# A nanobody against a strand and its flanking loops on a BrnT family toxin

The surface this nanobody covers is a largely hydrophobic strand, the more polar loops at either end of it, and parts of nearby strands and a helix. It belongs to a bacterial toxin of the BrnT family. All structures and effects on binding described here are computed, and however reasonable they look, none has been measured.

Target sequence: MPYKVKHGISFEEAQTVFYDNNALLIADPEHSNKNDNRFVMLGLSFNLRLLVVCHCYREGDIIRIISARKATKTEGKQYGGQL

Starting nanobody sequence: EVQLVESGGGLVQPGGSLRLSCAASGFTFSSYAMSWVRQAPGKGLEWIGFINVGGNTNYNPSLKSLVTISRDNSKNTLYLQMNSLRAEDTATYYCAKGGFIFLGGDNPAMPGYWGQGTTVTVSS

Structure prediction before any mutation:
């Protein structure tokens, strides 16, 4: 799946969210299927922005990032790390 | 190798209390958020809550009045205190590495490291 850039978050910045040990992994089975189990990562990028990164897993543990956007204030309250 | 070992389960009467423990090894415990999840017999997974590295907690609103999550970084141990237990709290309780929320529905295979679970039975 190609990365969607419409929210102004680069693929490179979105990738950095996966290094946040306090990131919140959210399973969303209502938006998943057999070949496209979708997850949301809520976490800090290296630019210190809290992002919502939609992704899935391919061929074992290969992560494919689908999209990223800035988290809302309400979403930020769920975040497990210090802002 | 990451290992998470839950303990402290058992039989308890309604209205009773239990404290569950999760012993962690194979990673820097103090650097990770940690979660508790449960599964009642014949049911899907239910998120209980998580605790961040700074000690702040977030709970499933339906369970918030019954549970308290804490951690002791010097012992690499995560705790779940449960009070005022009811029959519907009968379940296997799992700890997990990382912040973890489960939105419901049919549960897909989830990535990450989980313990084997400890069973709590609430019965007269």
């Amino acid at each position: 799946m190609p990365y969607k850039v419409k929210h102004g978050i680069s693929f490179e910045e979105a990738q950095t969210v996966f290094y946040d040990n306090n990131a919140l992994l959210i399973a969303d089975p209502e938006h998943s299927n057999k070949n496209d189990n979708r997850f949301v990562m809520l976490g800090l990028s290296f630019n210190l922005r809290l992002l919502v990164v939609c992704h899935c897993y391919r061929e074992g543990d290969i992560i494919r990032i689908i999209s990223a956007r800035k988290a809302t204030k309400t979403e930020g309250k769920q975040y497990g790390g210090q802002l | 190798e990451v290992q998470l070992v839950e303990s402290g389960g058992g039989l308890v009467q309604p209205g009773g209390s239990l404290r569950l423990s999760c012993a962690a090894s194979g990673f820097t415990f103090s650097s990770y958020a940690m979660s508790w999840v449960r599964q009642a017999p014949g049911k899907g997974l239910e998120w209980i809550g998580f605790i961040n590295v700074g000690g702040n907690t977030n709970y499933n609103p339906s369970l918030k009045s019954l549970v308290t999550i804490s951690r002791d970084n010097s012992k690499n141990t995560l705790y779940l205190q449960m009070n005022s237990l009811r029959a519907e709290d009968t379940a296997t309780y799992y700890c997990a590495k990382g912040g973890f929320i489960f939105l419901g529905g049919d549960n897909p295979a989830m990535p990450g490291y989980w313990g084997q679970g400890t069973t709590v039975t609430v019965s007269s």

Residues are numbered sequentially along each chain, not by an antibody scheme. Each mutant is made from, and compared with, the best design so far, called the template.

## Position 50 in CDR2, alone and with CDR3

F50D is predicted to destabilize the complex. It exchanges an aromatic ring in the binder's CDR2 for a short, negatively charged side chain. Neither the starting design nor the mutant can be placed reliably on the target, so no contact explains the difference.

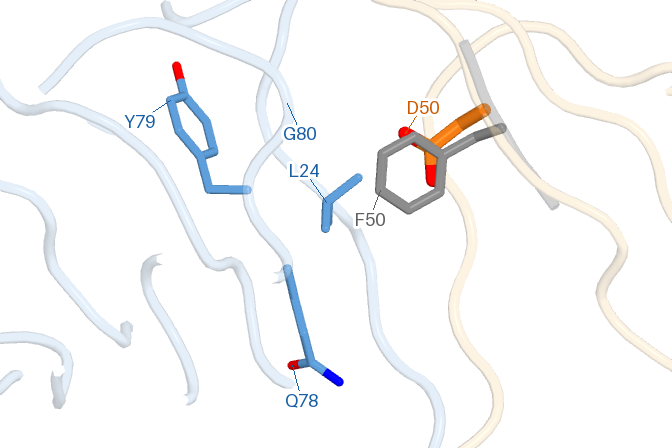
F50D near target Leu24, Gln78, Tyr79 and Gly80, with the old side chain in gray, the new one in orange and target residues in blue. Here and below, any dashes link polar atoms that lie close in one sampled model; a bond that most other predictions lack is treated as absent in the text.

Combining F50R with the CDR3 replacement L103P is also predicted to destabilize the complex. Arginine brings a positive charge, while proline restricts the loop and removes a backbone hydrogen-bond donor. The binding geometry remains uncertain, and the two effects cannot be separated.

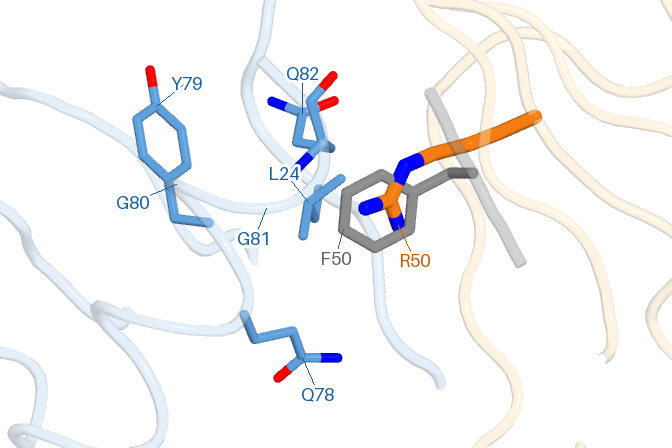
F50R with target Leu24 and the stretch from Gln78 to Gln82.

With F50R and F102I together, the prediction is again a less stable complex. There are no dependable contacts to interpret. All three mutants put a charge at binder position 50, which suggests that it suits a hydrophobic residue better, although only F50D tests this alone. The starting design remains the template.

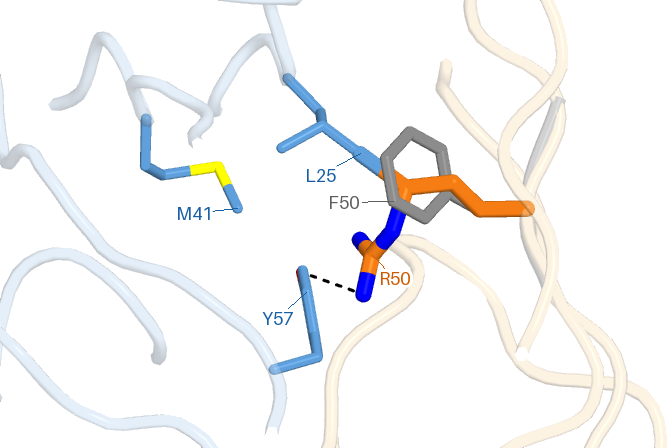
F50R near target Leu25, Met41 and Tyr57, with the old binder laid onto the new pose.

## CDR3 beside target Ala27 and Pro29

F102V is predicted to stabilize the complex, and this mutant becomes the template. The nanobody now has a well-defined position on the target, where Val102 just grazes target Ala27. So light a contact suggests that the benefit comes from removing a bulky ring or from valine's preference for an extended backbone.

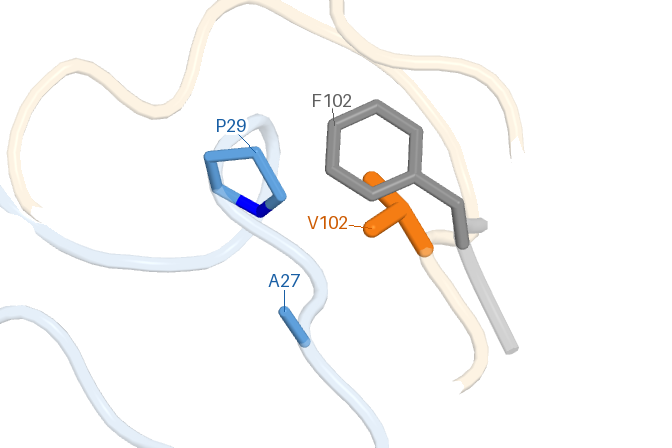
F102V beside target Ala27 and Pro29.

G104V, two residues further along, is expected to destabilize the complex. The binder's Gly104 lies lightly against target Pro29, whereas the valine mutant has no reliable placement. A branched side chain may be hard to accommodate in this part of the loop.

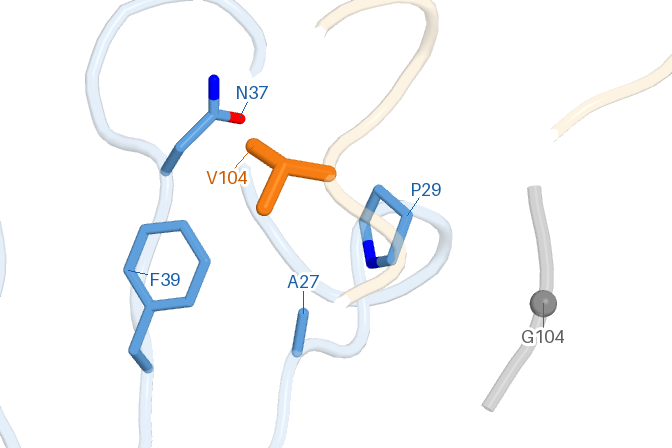
G104V laid onto the earlier design's pose, with target Ala27, Pro29, Asn37 and Phe39.

The replacement D106G is predicted to stabilize the complex and is carried forward. Binder residue 106 only brushes target Pro29 before and after, but Val102 now packs against that proline. Removing the aspartate side chain may let the loop settle closer to the target.

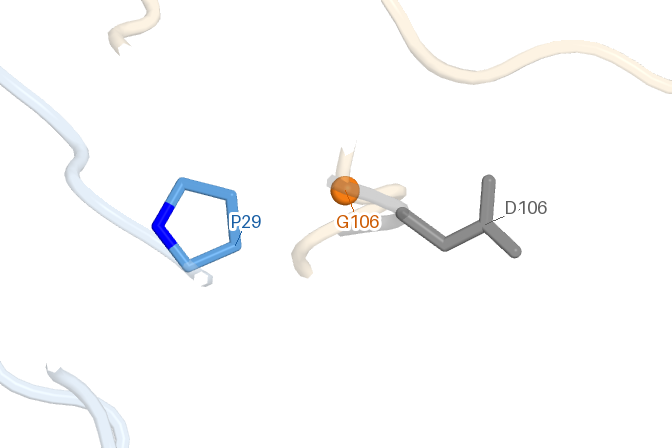
D106G beside target Pro29.

## CDR3 along target Leu24 and Leu25

I101T is predicted to destabilize the complex greatly. In the template, Ile101 rests against target Leu24, and its backbone hydrogen-bonds to the backbones of target Leu25 and Ala27, as in paired strands. With threonine, no clear binding mode emerges. Threonine could form the same backbone bonds, so the pairing probably needs the support of a larger, hydrophobic side chain.

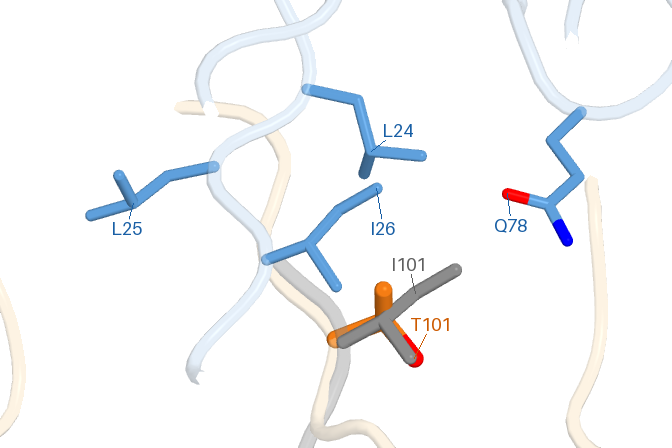
I101T with target Leu24, Leu25, Ile26 and Gln78.

A large destabilization is also predicted for F100W with P111Y. The binder's Phe100 lies against target Leu25, and Pro111 sits on a patch formed by target Leu25, Phe39 and Tyr57. Enlarging both leaves the nanobody without a dependable position. Crowding is a plausible cause, but either replacement could be responsible.

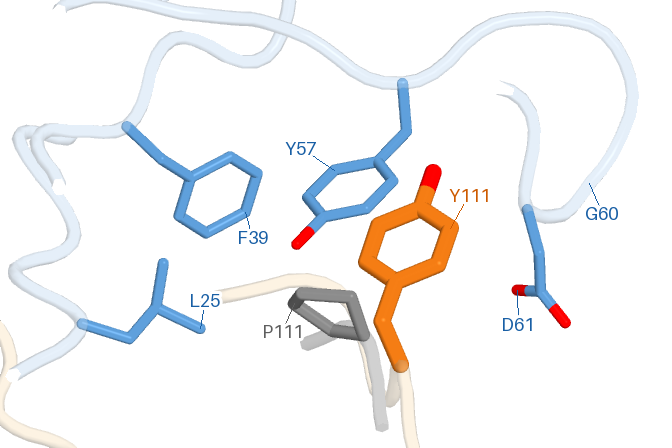
P111Y with target Leu25, Phe39, Tyr57, Gly60 and Asp61.

F100V with G106L is predicted to stabilize the complex, and both enter the template. Val100 only skims target Leu25, where phenylalanine packs, and Leu106 has the same marginal contact with target Pro29 as glycine. Elsewhere, the binder's Pro108 shifts its packing from target Pro29 to Asn37, while Ile101 and Val102 lose theirs against target Leu24 and Pro29, respectively. These contacts do not readily explain the gain, and this mutant alone cannot assign it to either replacement.

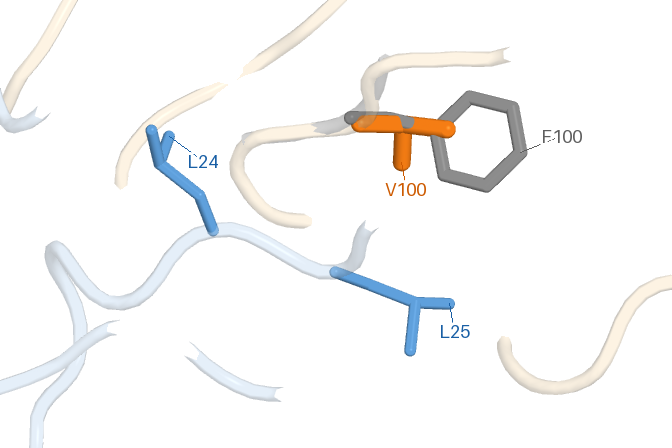
F100V beside target Leu24 and Leu25.

## CDR2 at target Asn22

V53T is predicted to give a more stable complex and is kept. The binder's Val53 already packs against target Asn22 and hydrogen-bonds to it through the backbone. Threonine preserves both contacts and adds a side-chain hydrogen bond. The likely advantage is that it has nearly the shape of valine while offering a hydroxyl to the asparagine's amide.

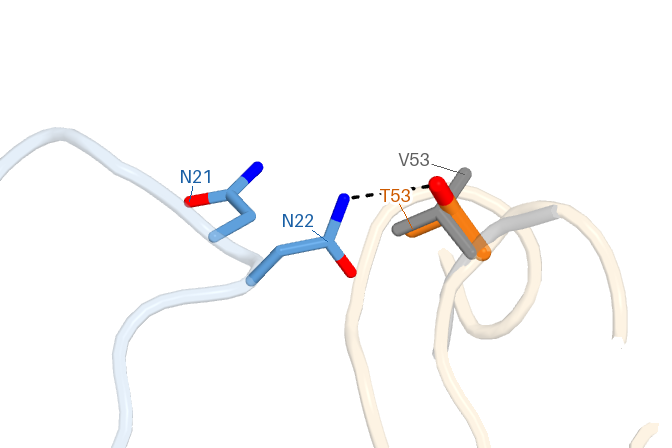
V53T beside target Asn21 and Asn22.

## CDR3 from target Leu25 to Glu30

G104P is predicted to destabilize the complex. The binder's Gly104 grazes target Pro29 and Glu30, and proline retains only the touch on Pro29. That small change explains little, though a rigid residue may fit poorly in this version of the loop, which carries Leu106.

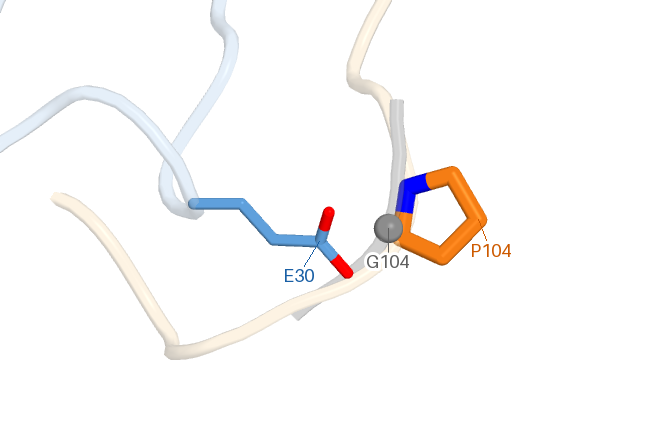
G104P beside target Glu30.

Restoring phenylalanine with V100F is predicted to destabilize the complex severely. The ring packs against target Leu25, which valine hardly reaches, but the binder's Ile101 loses its packing against target Ile26. This single replacement shows that valine is favored at position 100 in this template, perhaps because a larger residue makes its own contact at its neighbor's expense.

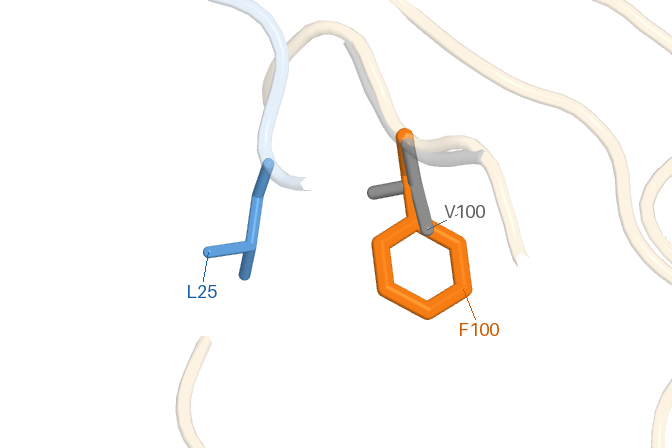
V100F beside target Leu25.

Together, G104P and L106G are predicted to stabilize the complex, and the pair is carried forward. Pro104 keeps the light contacts with target Pro29 and Glu30, Gly106 brushes Pro29 as leucine does, and the binder's Ile101 regains its packing against target Leu24. Comparison with G104P alone shows that glycine is preferred to leucine at 106 when proline occupies 104. Its flexibility may let the loop absorb proline's constraint, but whether proline itself helps is not isolated.

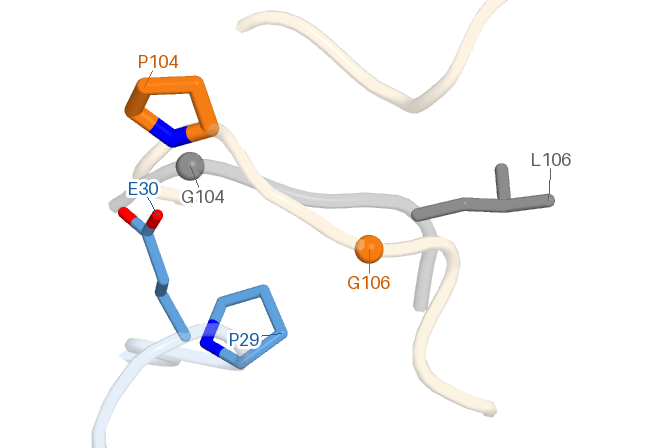
G104P and L106G beside target Pro29 and Glu30.

## CDR1 at target Asn21, with the other loops

For S31Y with G106Q, the prediction is a destabilized complex. Binder residue 31 hydrogen-bonds to target Asn21 through its backbone, so tyrosine keeps the bond, and Gln106 remains at the fringe of target Pro29. The binder's Pro108 even gains packing against target Asn37 and Phe39. The contacts do not account for the result. Losing the glycine near Pro104 may matter, but so may the tyrosine.

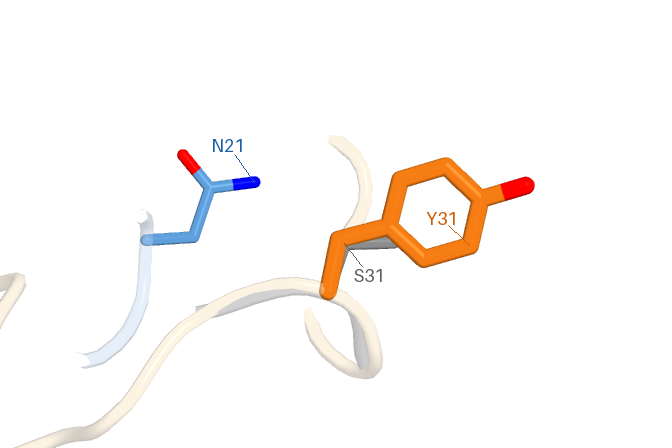
S31Y beside target Asn21.

A33Y with F50Q is predicted to destabilize the complex strongly. In the template, Ala33 shares a backbone-to-backbone hydrogen bond with target Asn21, and Phe50 covers target Leu24. The mutant cannot be positioned with confidence. Tyrosine may be too large where the backbones approach, and glutamine is a poorer partner for leucine, but neither is tested alone.

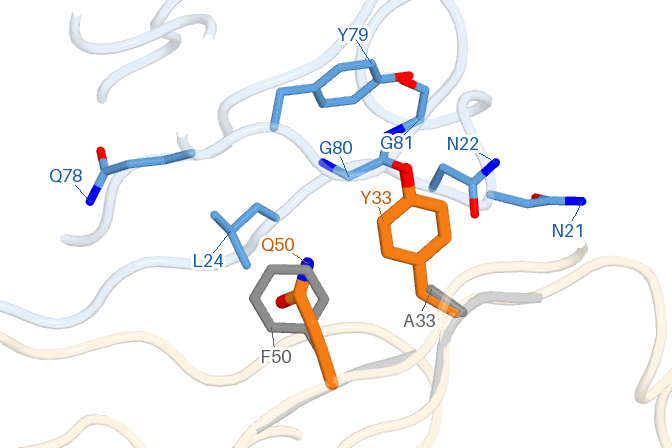
A33Y and F50Q laid onto the earlier design's pose, with target Asn21, Asn22, Leu24 and Gln78 to Gly81.

## CDR3 at target Phe39 and Tyr57

P111F brings a large predicted destabilization. The binder's Pro111 fits against target Leu25, Phe39 and Tyr57, whereas phenylalanine makes no consistent target contact. The binder's Pro108 and Met110 also lose their packing against target Pro29 and Ala27, respectively. This hydrophobic patch seems to suit a compact ring, and proline may also hold the loop in shape. The earlier mutant containing P111Y fits that reading.

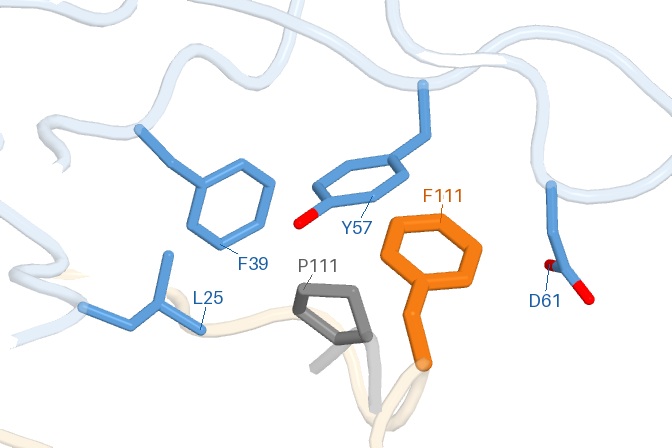
P111F with target Leu25, Phe39, Tyr57 and Asp61.

## The whole interface

The best design in the series carries V53T, F100V, F102V, G104P and D106G relative to the start. It is predicted to form a far more stable complex, with a confidently modelled interface.

Its sequence: EVQLVESGGGLVQPGGSLRLSCAASGFTFSSYAMSWVRQAPGKGLEWIGFINTGGNTNYNPSLKSLVTISRDNSKNTLYLQMNSLRAEDTATYYCAKGGVIVLPGGNPAMPGYWGQGTTVTVSS

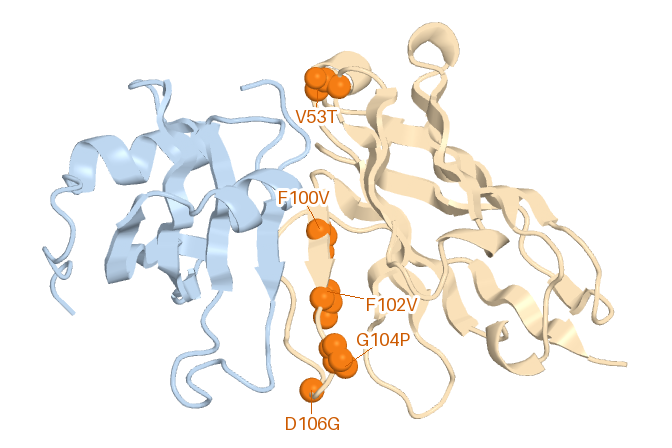
The whole final complex, with the target in pale blue, the binder in pale orange and side chains that differ from the start as orange spheres.

The predictions favor a binder whose CDR3 pairs with the target strand, using the backbones of Gly99, Ile101 and Leu103 to hydrogen-bond with target Leu25 and Ala27. Hydrophobic binder side chains support this pairing: Ile101 against target Leu24 and Ile26, Phe50 against Leu24, Met110 against Ala27 and Phe39, and the compact Pro111 against Leu25, Phe39 and Tyr57.

At the polar rim, they favor hydrogen-bond partners. The backbones of binder Ser31 and Ala33 bond to target Asn21, with Tyr32 packed alongside. The binder's Thr53 offers a hydroxyl to target Asn22, and its Asn52 bonds to the backbone of target Gly80.

The CDR3 positions that make little contact appear to matter through loop shape, and the predictions prefer valine to phenylalanine at 100 and 102, and glycine at 106 when 104 is proline. They argue against a charge at binder position 50, a small polar residue at 101, valine at 104 and aromatic bulk at 100 or 111, even where the facing target surface is hydrophobic.